# Redesigning a minibinder for a nuclear transport factor 2 family protein

The starting design is an 80-residue helical minibinder that rests its second and third helices against the loops and strands of a nuclear transport factor 2 family protein from Acetobacteraceae.

Target sequence: MAIDLPPPIAHFIETTNTGDTANFLNCFTADAFLADWGRNYQGKAGIARWNRSDNIGVHAYLVPLEVHMITTGYSVTIKVTGKGFNGVGTMKFQLQDNQIVGLIIE

Starting binder: SLSPEELVAIIEELLRLAAEIIDDPDFPDEDKRAQVARLADRFREVLANYRATGDVSYLTKVKNQARQTLEFIQELLRQQ

Predicted structure:
């Protein structure tokens, strides 16, 4: 069943699932941050490192299960499969001007 | 919700079981061995950060992932 997601979040999921590294990075602003399990990544260069180590590089496949608004943006419950973490987690997206300025993974 | 002590116990158990896979020369699936090794490295880092700082947020940020990873590793061992 399709979940109605803001376009940059839908693009994040689609580019992850198709392994499209170039368009994956275009989902983010130049100075975006990403936090994942206590690791912090800054800017597109940092997020590219995360993408290689924990996302496209480990063949993550993301299925959004729920979405709701939070004070800072959107909280998306995501089922992850692939060669890294497998299970259900939460991705909290902060958006500005149709791009991701922050992503917190819990 | 789990206490810090319970979260440490979960992470220690998943690391113990992960070692059974990582250190088994006869484990048949090298992709799964590598996957388990990556997960173990992440949880060792979590414990190291918690122990160095006393900051329980290192544990609580991964509580759901720790339970799910423990179950994942248990299932891999069960399928042997």
């Amino acid at each position: 069943m399709a979940i109605d997601l803001p376009p940059p979040i839908a693009h994040f999921i689609e580019t992850t699932n198709t392994g499209d590294t170039a368009n994956f990075l275009n989902c983010f602003t130049a100075d975006a941050f990403l936090a994942d399990w206590g690791r912090n990544y800054q800017g597109k260069a940092g997020i590219a490192r995360w993408n290689r180590s924990d996302n496209i590089g480990v063949h993550a496949y993301l299925v959004p299960l729920e979405v709701h608004m939070i004070t800072t943006g959107y909280s998306v419950t995501i089922k992850v499969t692939g060669k890294g973490f497998n299970g259900v987690g939460t991705m909290k997206f902060q958006l500005q001007d149709n791009q991701i300025v922050g992503l917190i993974i819990e | 919700s789990l206490s810090p002590e319970e979260l440490v116990a979960i992470i220690e158990e998943l690391l113990r079981l992960a070692a059974e896979i990582i250190d088994d020369p006869d484990f048949p699936d090298e992709d799964k061995r590598a996957q388990v090794a990556r997960l173990a490295d992440r949880f060792r880092e979590v414990l190291a950060n918690y122990r160095a700082t006393g900051d329980v947020s290192y544990l609580t940020k991964v509580k759901n992932q720790a339970r799910q990873t423990l179950e994942f590793i248990q299932e891999l061992l069960r399928q042997q």

Binder helix 2 runs from the target's Lys83 loop to its charged Arg39 and Asp54, while helix 3 reaches Val88 and Glu106. Both helices touch the target's aromatic Trp37 and Phe85.

Every structure and binding outcome here is a prediction, with no measured affinity behind it. In each round a script makes substitutions in the best design so far, called the template.

## Round 1: D31L and Q35F

Q: Binder Asp31 forms a salt bridge with target Lys83, and binder Gln35 hydrogen-bonds to the backbone of Gly82 and Gly84. What if both become hydrophobic?

A: The pair is predicted to be very harmful, leaving no reliable binding pose. Neither new side chain can supply those polar bonds, a likely cause, though their effects cannot be separated.

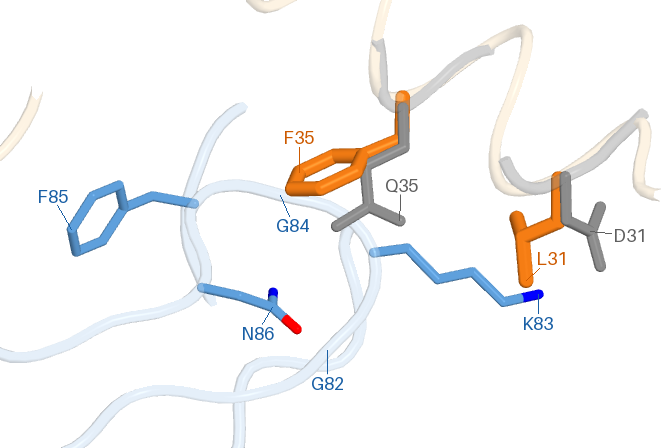
Q35F and D31L laid onto the earlier pose near target Gly82 to Asn86, with old side chains gray, new ones orange and target residues blue. Throughout, dashed lines are the polar contacts of just the one model drawn; the description keeps to bonds found in a majority of the models.

## Round 2: K61R

Q: Lys61, on binder helix 3, only grazes target Glu106. What does arginine do here?

A: It is predicted to be harmless, with no real gain, so the template stays. Arg61 meets Glu106 in a salt bridge, but the new contact does not translate into a better design.

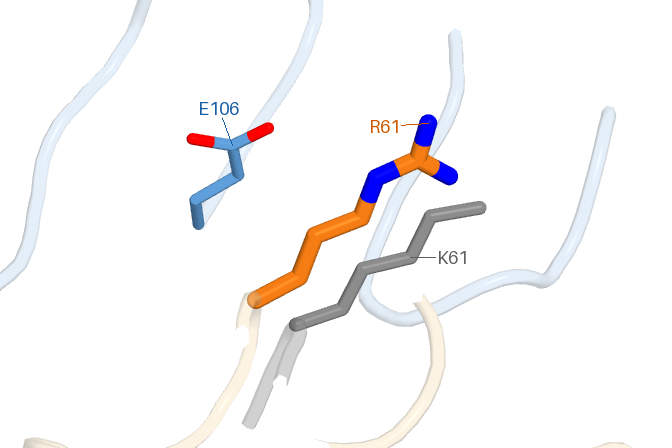
K61R beside target Glu106.

## Round 3: R42G and Q68V

Q: Binder Arg42 lies against target Trp37 and Arg39 and pairs with Asp36 and Asp54. Binder Gln68 touches Phe85 and Gly87 and hydrogen-bonds to the Val88 backbone. How do glycine and valine fare?

A: Together they are predicted to be severely harmful, and the binder's placement becomes uncertain. Losing polar anchors on both helices at once may explain it.

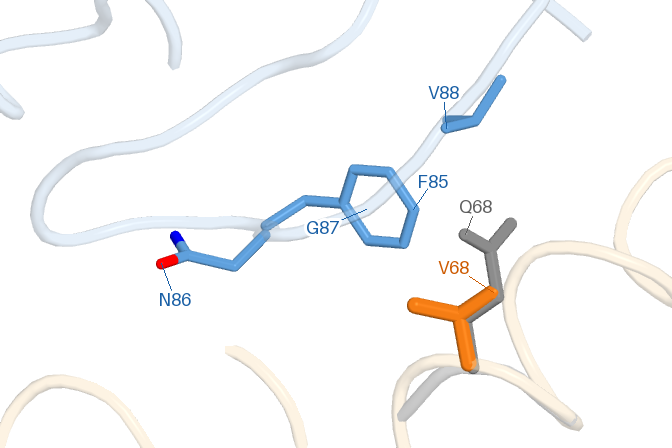
Q68V laid onto the earlier pose, with target Phe85 to Val88.

## Round 4: V62T and Q68N

Q: On binder helix 3, Val62 touches target Trp37, and Gln68 bonds to the Val88 backbone. What follows from adding a hydroxyl at the first and shortening the second?

A: The combination is predicted to be helpful and becomes the template. Both new residues keep their predecessors' contacts. Binder Leu39 gains Trp37, while Arg38 loses Val58 and Arg42 loses Asp36. These shifts do not clearly explain the gain.

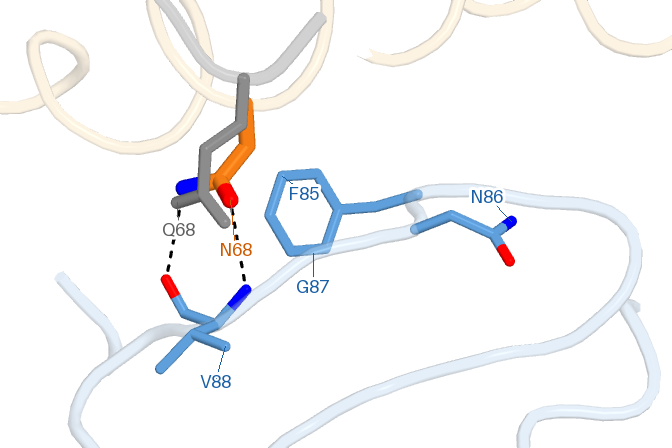
Q68N with target Phe85 to Val88.

## Round 5: L39G

Q: Leu39, on binder helix 2, nestles against target Trp37 and Phe85. What happens without its side chain?

A: The loss is predicted to be very harmful, with no dependable pose remaining. Glycine probably leaves a gap beside the aromatic rings, and it may also loosen the helix.

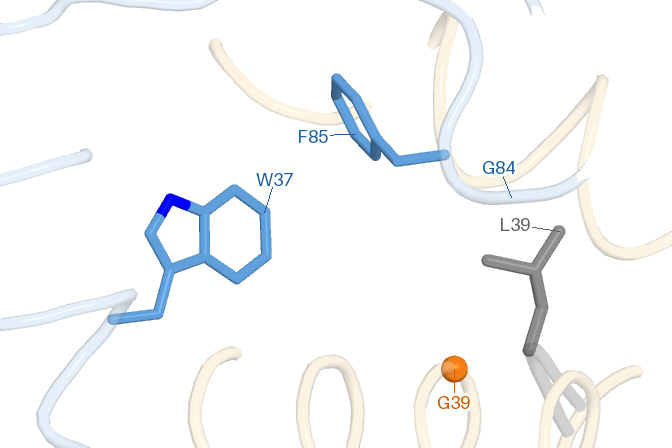
L39G with target Trp37, Gly84 and Phe85.

## Round 6: N64G and N68Y

Q: Binder Asn64 touches target Glu106, and Asn68 sits by Phe85 and Gly87, bonded to the Val88 backbone. What do glycine and tyrosine bring?

A: This pair is predicted to be strongly harmful, and no convincing complex forms. Tyrosine may be too bulky to preserve the backbone bond, or glycine may weaken helix 3.

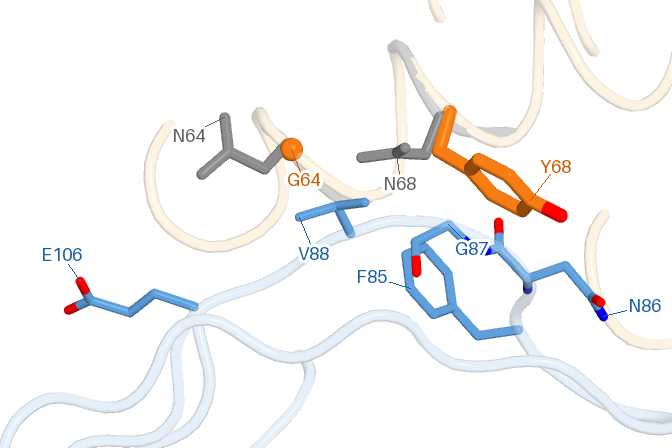
N68Y and N64G laid onto the earlier pose, with target Phe85 to Val88 and Glu106.

## Round 7: R42Y and T69M

Q: Binder Arg42 contacts target Trp37, Arg39 and Asp54, while Thr69 brushes Phe85. How do an aromatic ring and a methionine compare?

A: They are predicted to be very harmful. The binder shifts, with Tyr42 against Trp37 and Gly38, and Met69 against Trp37. The Asp54 salt bridge disappears, and binder Lys32 bonds to the Lys83 loop as Gln35 lets go. The added packing apparently cannot offset the lost polar contacts.

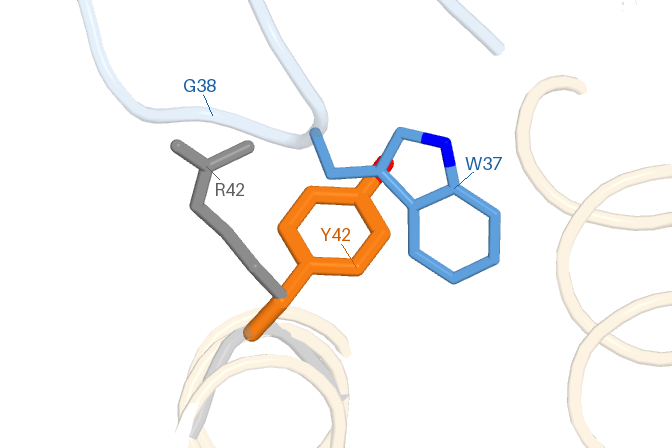
R42Y with target Trp37 and Gly38, the old binder laid onto the new pose.

## Round 8: F27Y and Q65R

Q: Phe27, in a binder loop, has no lasting target contact. Gln65, on helix 3, lies against target Trp37 and Phe85. What do tyrosine and arginine change?

A: The substitutions are predicted to be helpful, and both carry forward. Arg65 keeps the aromatic contacts and adds a salt bridge to Asp36. Binder Tyr58 now meets Gly38, while Thr62 eases away from Trp37. Tyr27 still has no regular contact, so Arg65 is the likelier contributor, though it is not tested alone.

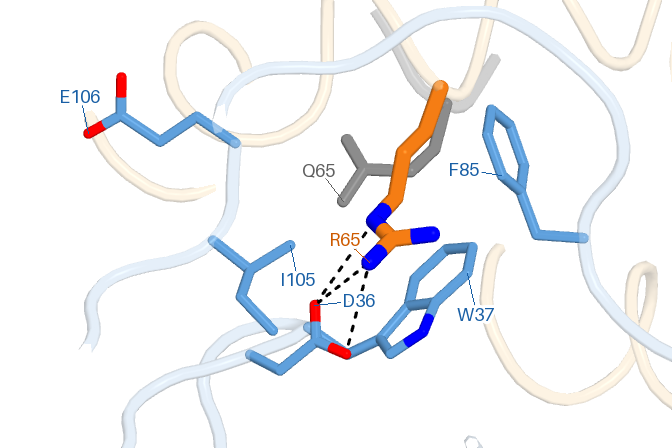
Q65R with target Asp36, Trp37, Phe85, Ile105 and Glu106.

## Round 9: N64W

Q: Binder Asn64 now just skims target Val88. What does a large tryptophan do there?

A: The swap is predicted to be harmless but brings no advantage, and it is not kept. Binder Thr62 regains Trp37, yet Trp64 itself only skims Val88, suggesting a position at the interface's edge.

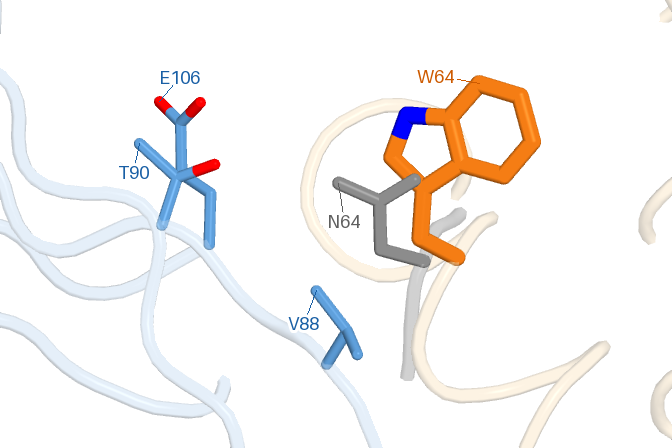
N64W with target Val88, Thr90 and Glu106.

## Round 10: T62E and R65Q

Q: Binder Thr62 lightly touches target Trp37, and Arg65 contacts Asp36, Trp37 and Phe85. What about glutamate at 62, with glutamine restored at 65?

A: The result is predicted to be very harmful, with no trustworthy pose. Glutamine gives up the Asp36 salt bridge, but earlier templates dock with Gln65. That casts suspicion on placing a negative charge beside Trp37, without proving it responsible.

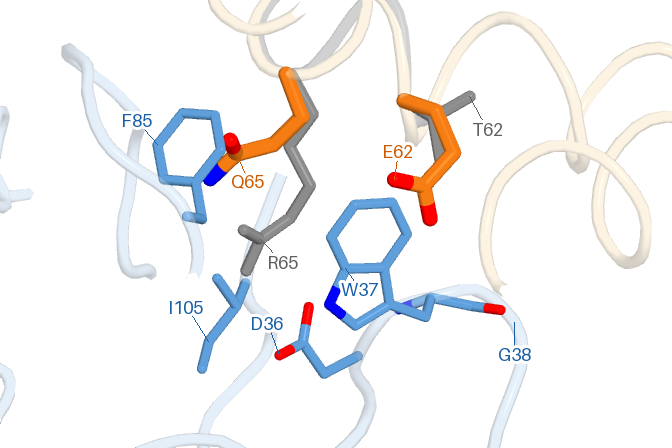
R65Q and T62E laid onto the earlier pose, with target Asp36 to Gly38, Phe85 and Ile105.

## Round 11: T62V

Q: Binder Thr62 makes only glancing contact with target Trp37. How does the original valine compare?

A: Valine is predicted to be helpful and enters the template. It settles against Trp37, and Arg65 gains a hydrogen bond to the Ile105 backbone. A methyl probably suits the ring better than a hydroxyl in this setting, although threonine was part of round 4's gain.

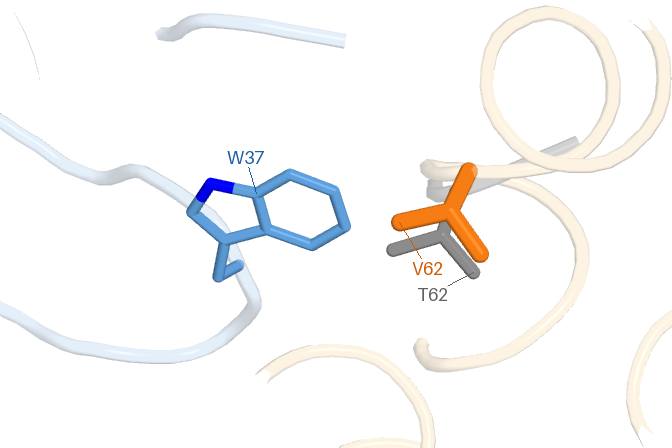
T62V beside target Trp37.

## Round 12: Q35G

Q: Gln35, on binder helix 2, lies along target Lys83 and Gly84 and bonds to the loop's backbone. What does glycine do in its place?

A: It is predicted to be harmful. Gly35 loses the hydrogen bonds and scarcely reaches Lys83. Binder Asp31 and Leu39 add packing against the loop, but this seems not to replace the amide's grip.

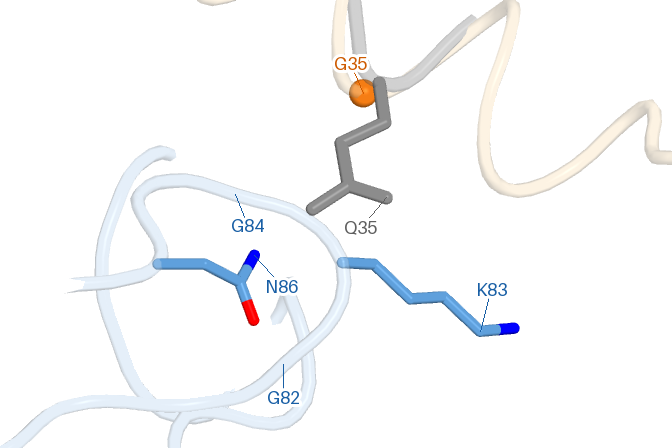
Q35G with target Gly82, Lys83, Gly84 and Asn86.

## Round 13: R42V and Y58Q

Q: Binder Arg42 spans target Trp37, Arg39 and Asp54, and Tyr58 rests on Gly38. What happens with valine and glutamine?

A: Jointly they are predicted to be severely harmful, and the docking becomes unreliable. Valine is short and cannot form the Asp54 salt bridge, though losing the tyrosine ring may contribute too.

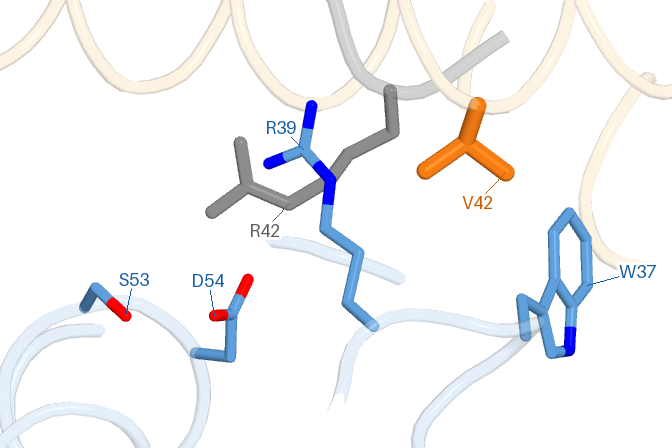
R42V with target Trp37, Arg39, Ser53 and Asp54.

## Round 14: D31E

Q: Binder Asp31 pairs with target Lys83. Does the length of the acid matter?

A: Lengthening it is predicted to be harmless, with essentially no change, and Asp31 stays. Glu31 makes the same salt bridge, perhaps because the flexible lysine can meet either acid.

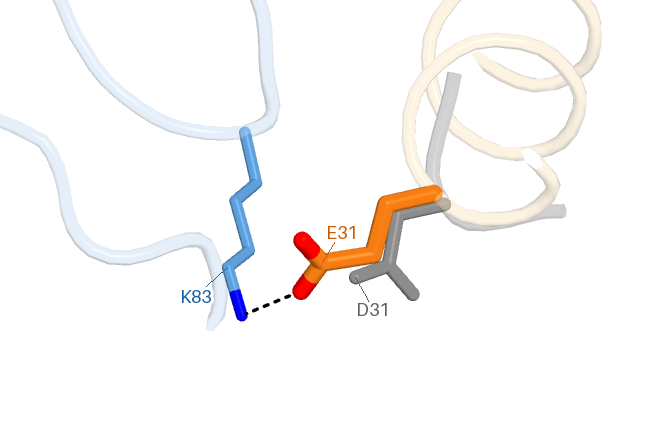
D31E beside target Lys83.

## Round 15: R42K

Q: Binder Arg42 bridges to target Asp54 while lying against Trp37 and Arg39. How does lysine, with the same charge, compare?

A: Lysine is predicted to be harmful. It keeps Trp37 and the salt bridge, and remains near the positive Arg39, but no longer packs against it. Arginine's broad, flat guanidinium group probably fits this spot better.

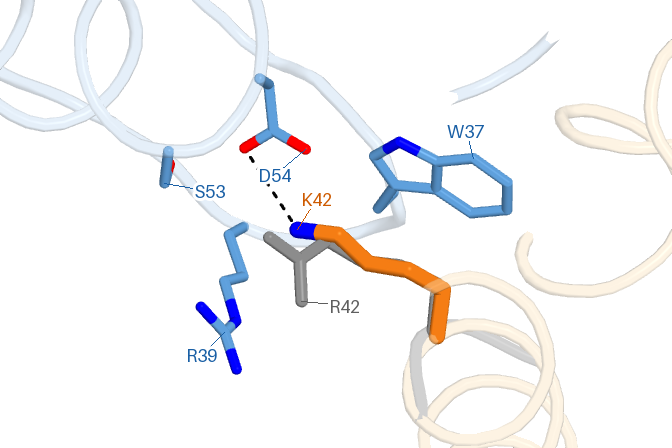
R42K with target Trp37, Arg39, Ser53 and Asp54.

## Round 16: R42H

Q: What if binder Arg42, with those same contacts, becomes histidine?

A: This substitution is predicted to be very harmful. His42 still touches Trp37, but loses Arg39 and offers Asp54 only a hydrogen bond. Escaping the like charge of Arg39 does not rescue it, suggesting that reach and positive charge both matter.

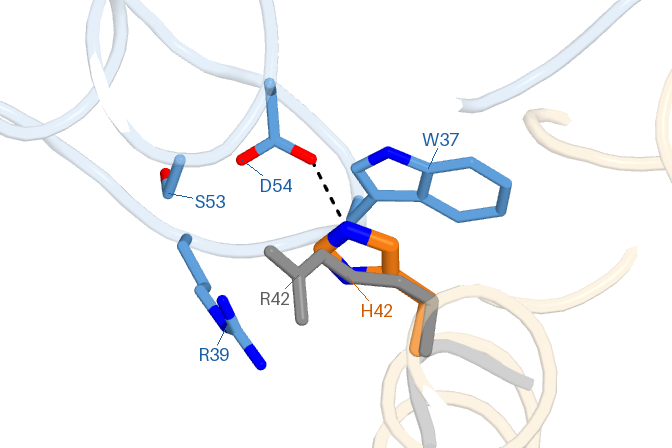
R42H with target Trp37, Arg39, Ser53 and Asp54.

## Round 17: N68Q

Q: Binder Asn68 touches target Phe85 and Gly87 and bonds to the Val88 backbone. What does returning to glutamine do?

A: It is predicted to be helpful and is kept. Gln68 retains those contacts and also packs against Val88. Binder Val46 gains Trp37 and Lys61 pairs with Glu106, while Phe72 leaves Asn86. The longer amide seems to fit this template better; since asparagine shared in round 4's gain, the preference may depend on its neighbors.

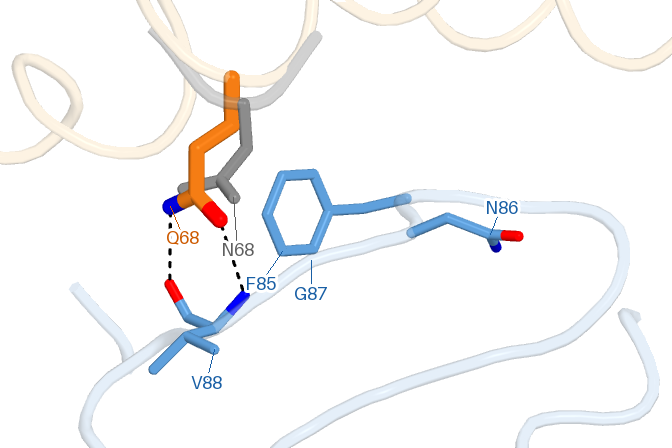
N68Q with target Phe85 to Val88.

## The resulting design

The best design overall comes from round 17: SLSPEELVAIIEELLRLAAEIIDDPDYPDEDKRAQVARLADRFREVLANYRATGDVSYLTKVKNRARQTLEFIQELLRQQ

It is predicted to be a large improvement on the start, with a confidently modelled interface. Only F27Y and Q65R distinguish the two, because both round 4 substitutions are eventually reversed.

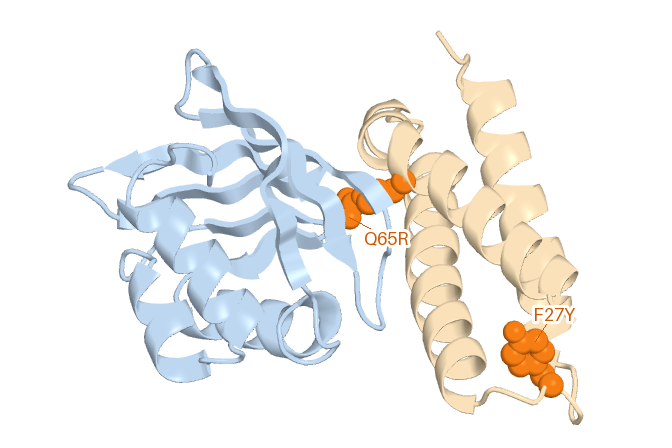
The final complex, with the target pale blue, the binder pale orange and side chains that differ from the start as orange spheres.

## What this target wants from a binder

The predictions favor a nonpolar cover for target Trp37 and Phe85. Binder Leu39 and Val62 have the most direct support, with Phe43 and Val46 also touching Trp37.

Around that patch, they favor long polar side chains. Arginine at binder position 42 reaches target Asp54, and every replacement tried fares worse. Arginine at 65 appears well suited to lying against both rings while pairing with Asp36. Glutamines at 35 and 68 hydrogen-bond to exposed target backbone at Gly82, Gly84 and Val88.

The edges look more forgiving: either acid at binder position 31 pairs with Lys83, position 61 takes lysine or arginine, and 64 tolerates tryptophan.

The predictions argue against glycine at binder positions 35 and 39, and against giving up Arg42, even for lysine. Less certainly, since they appear only in paired substitutions, they disfavor an acid at 62 and hydrophobic or aromatic replacements at 31, 35 and 68.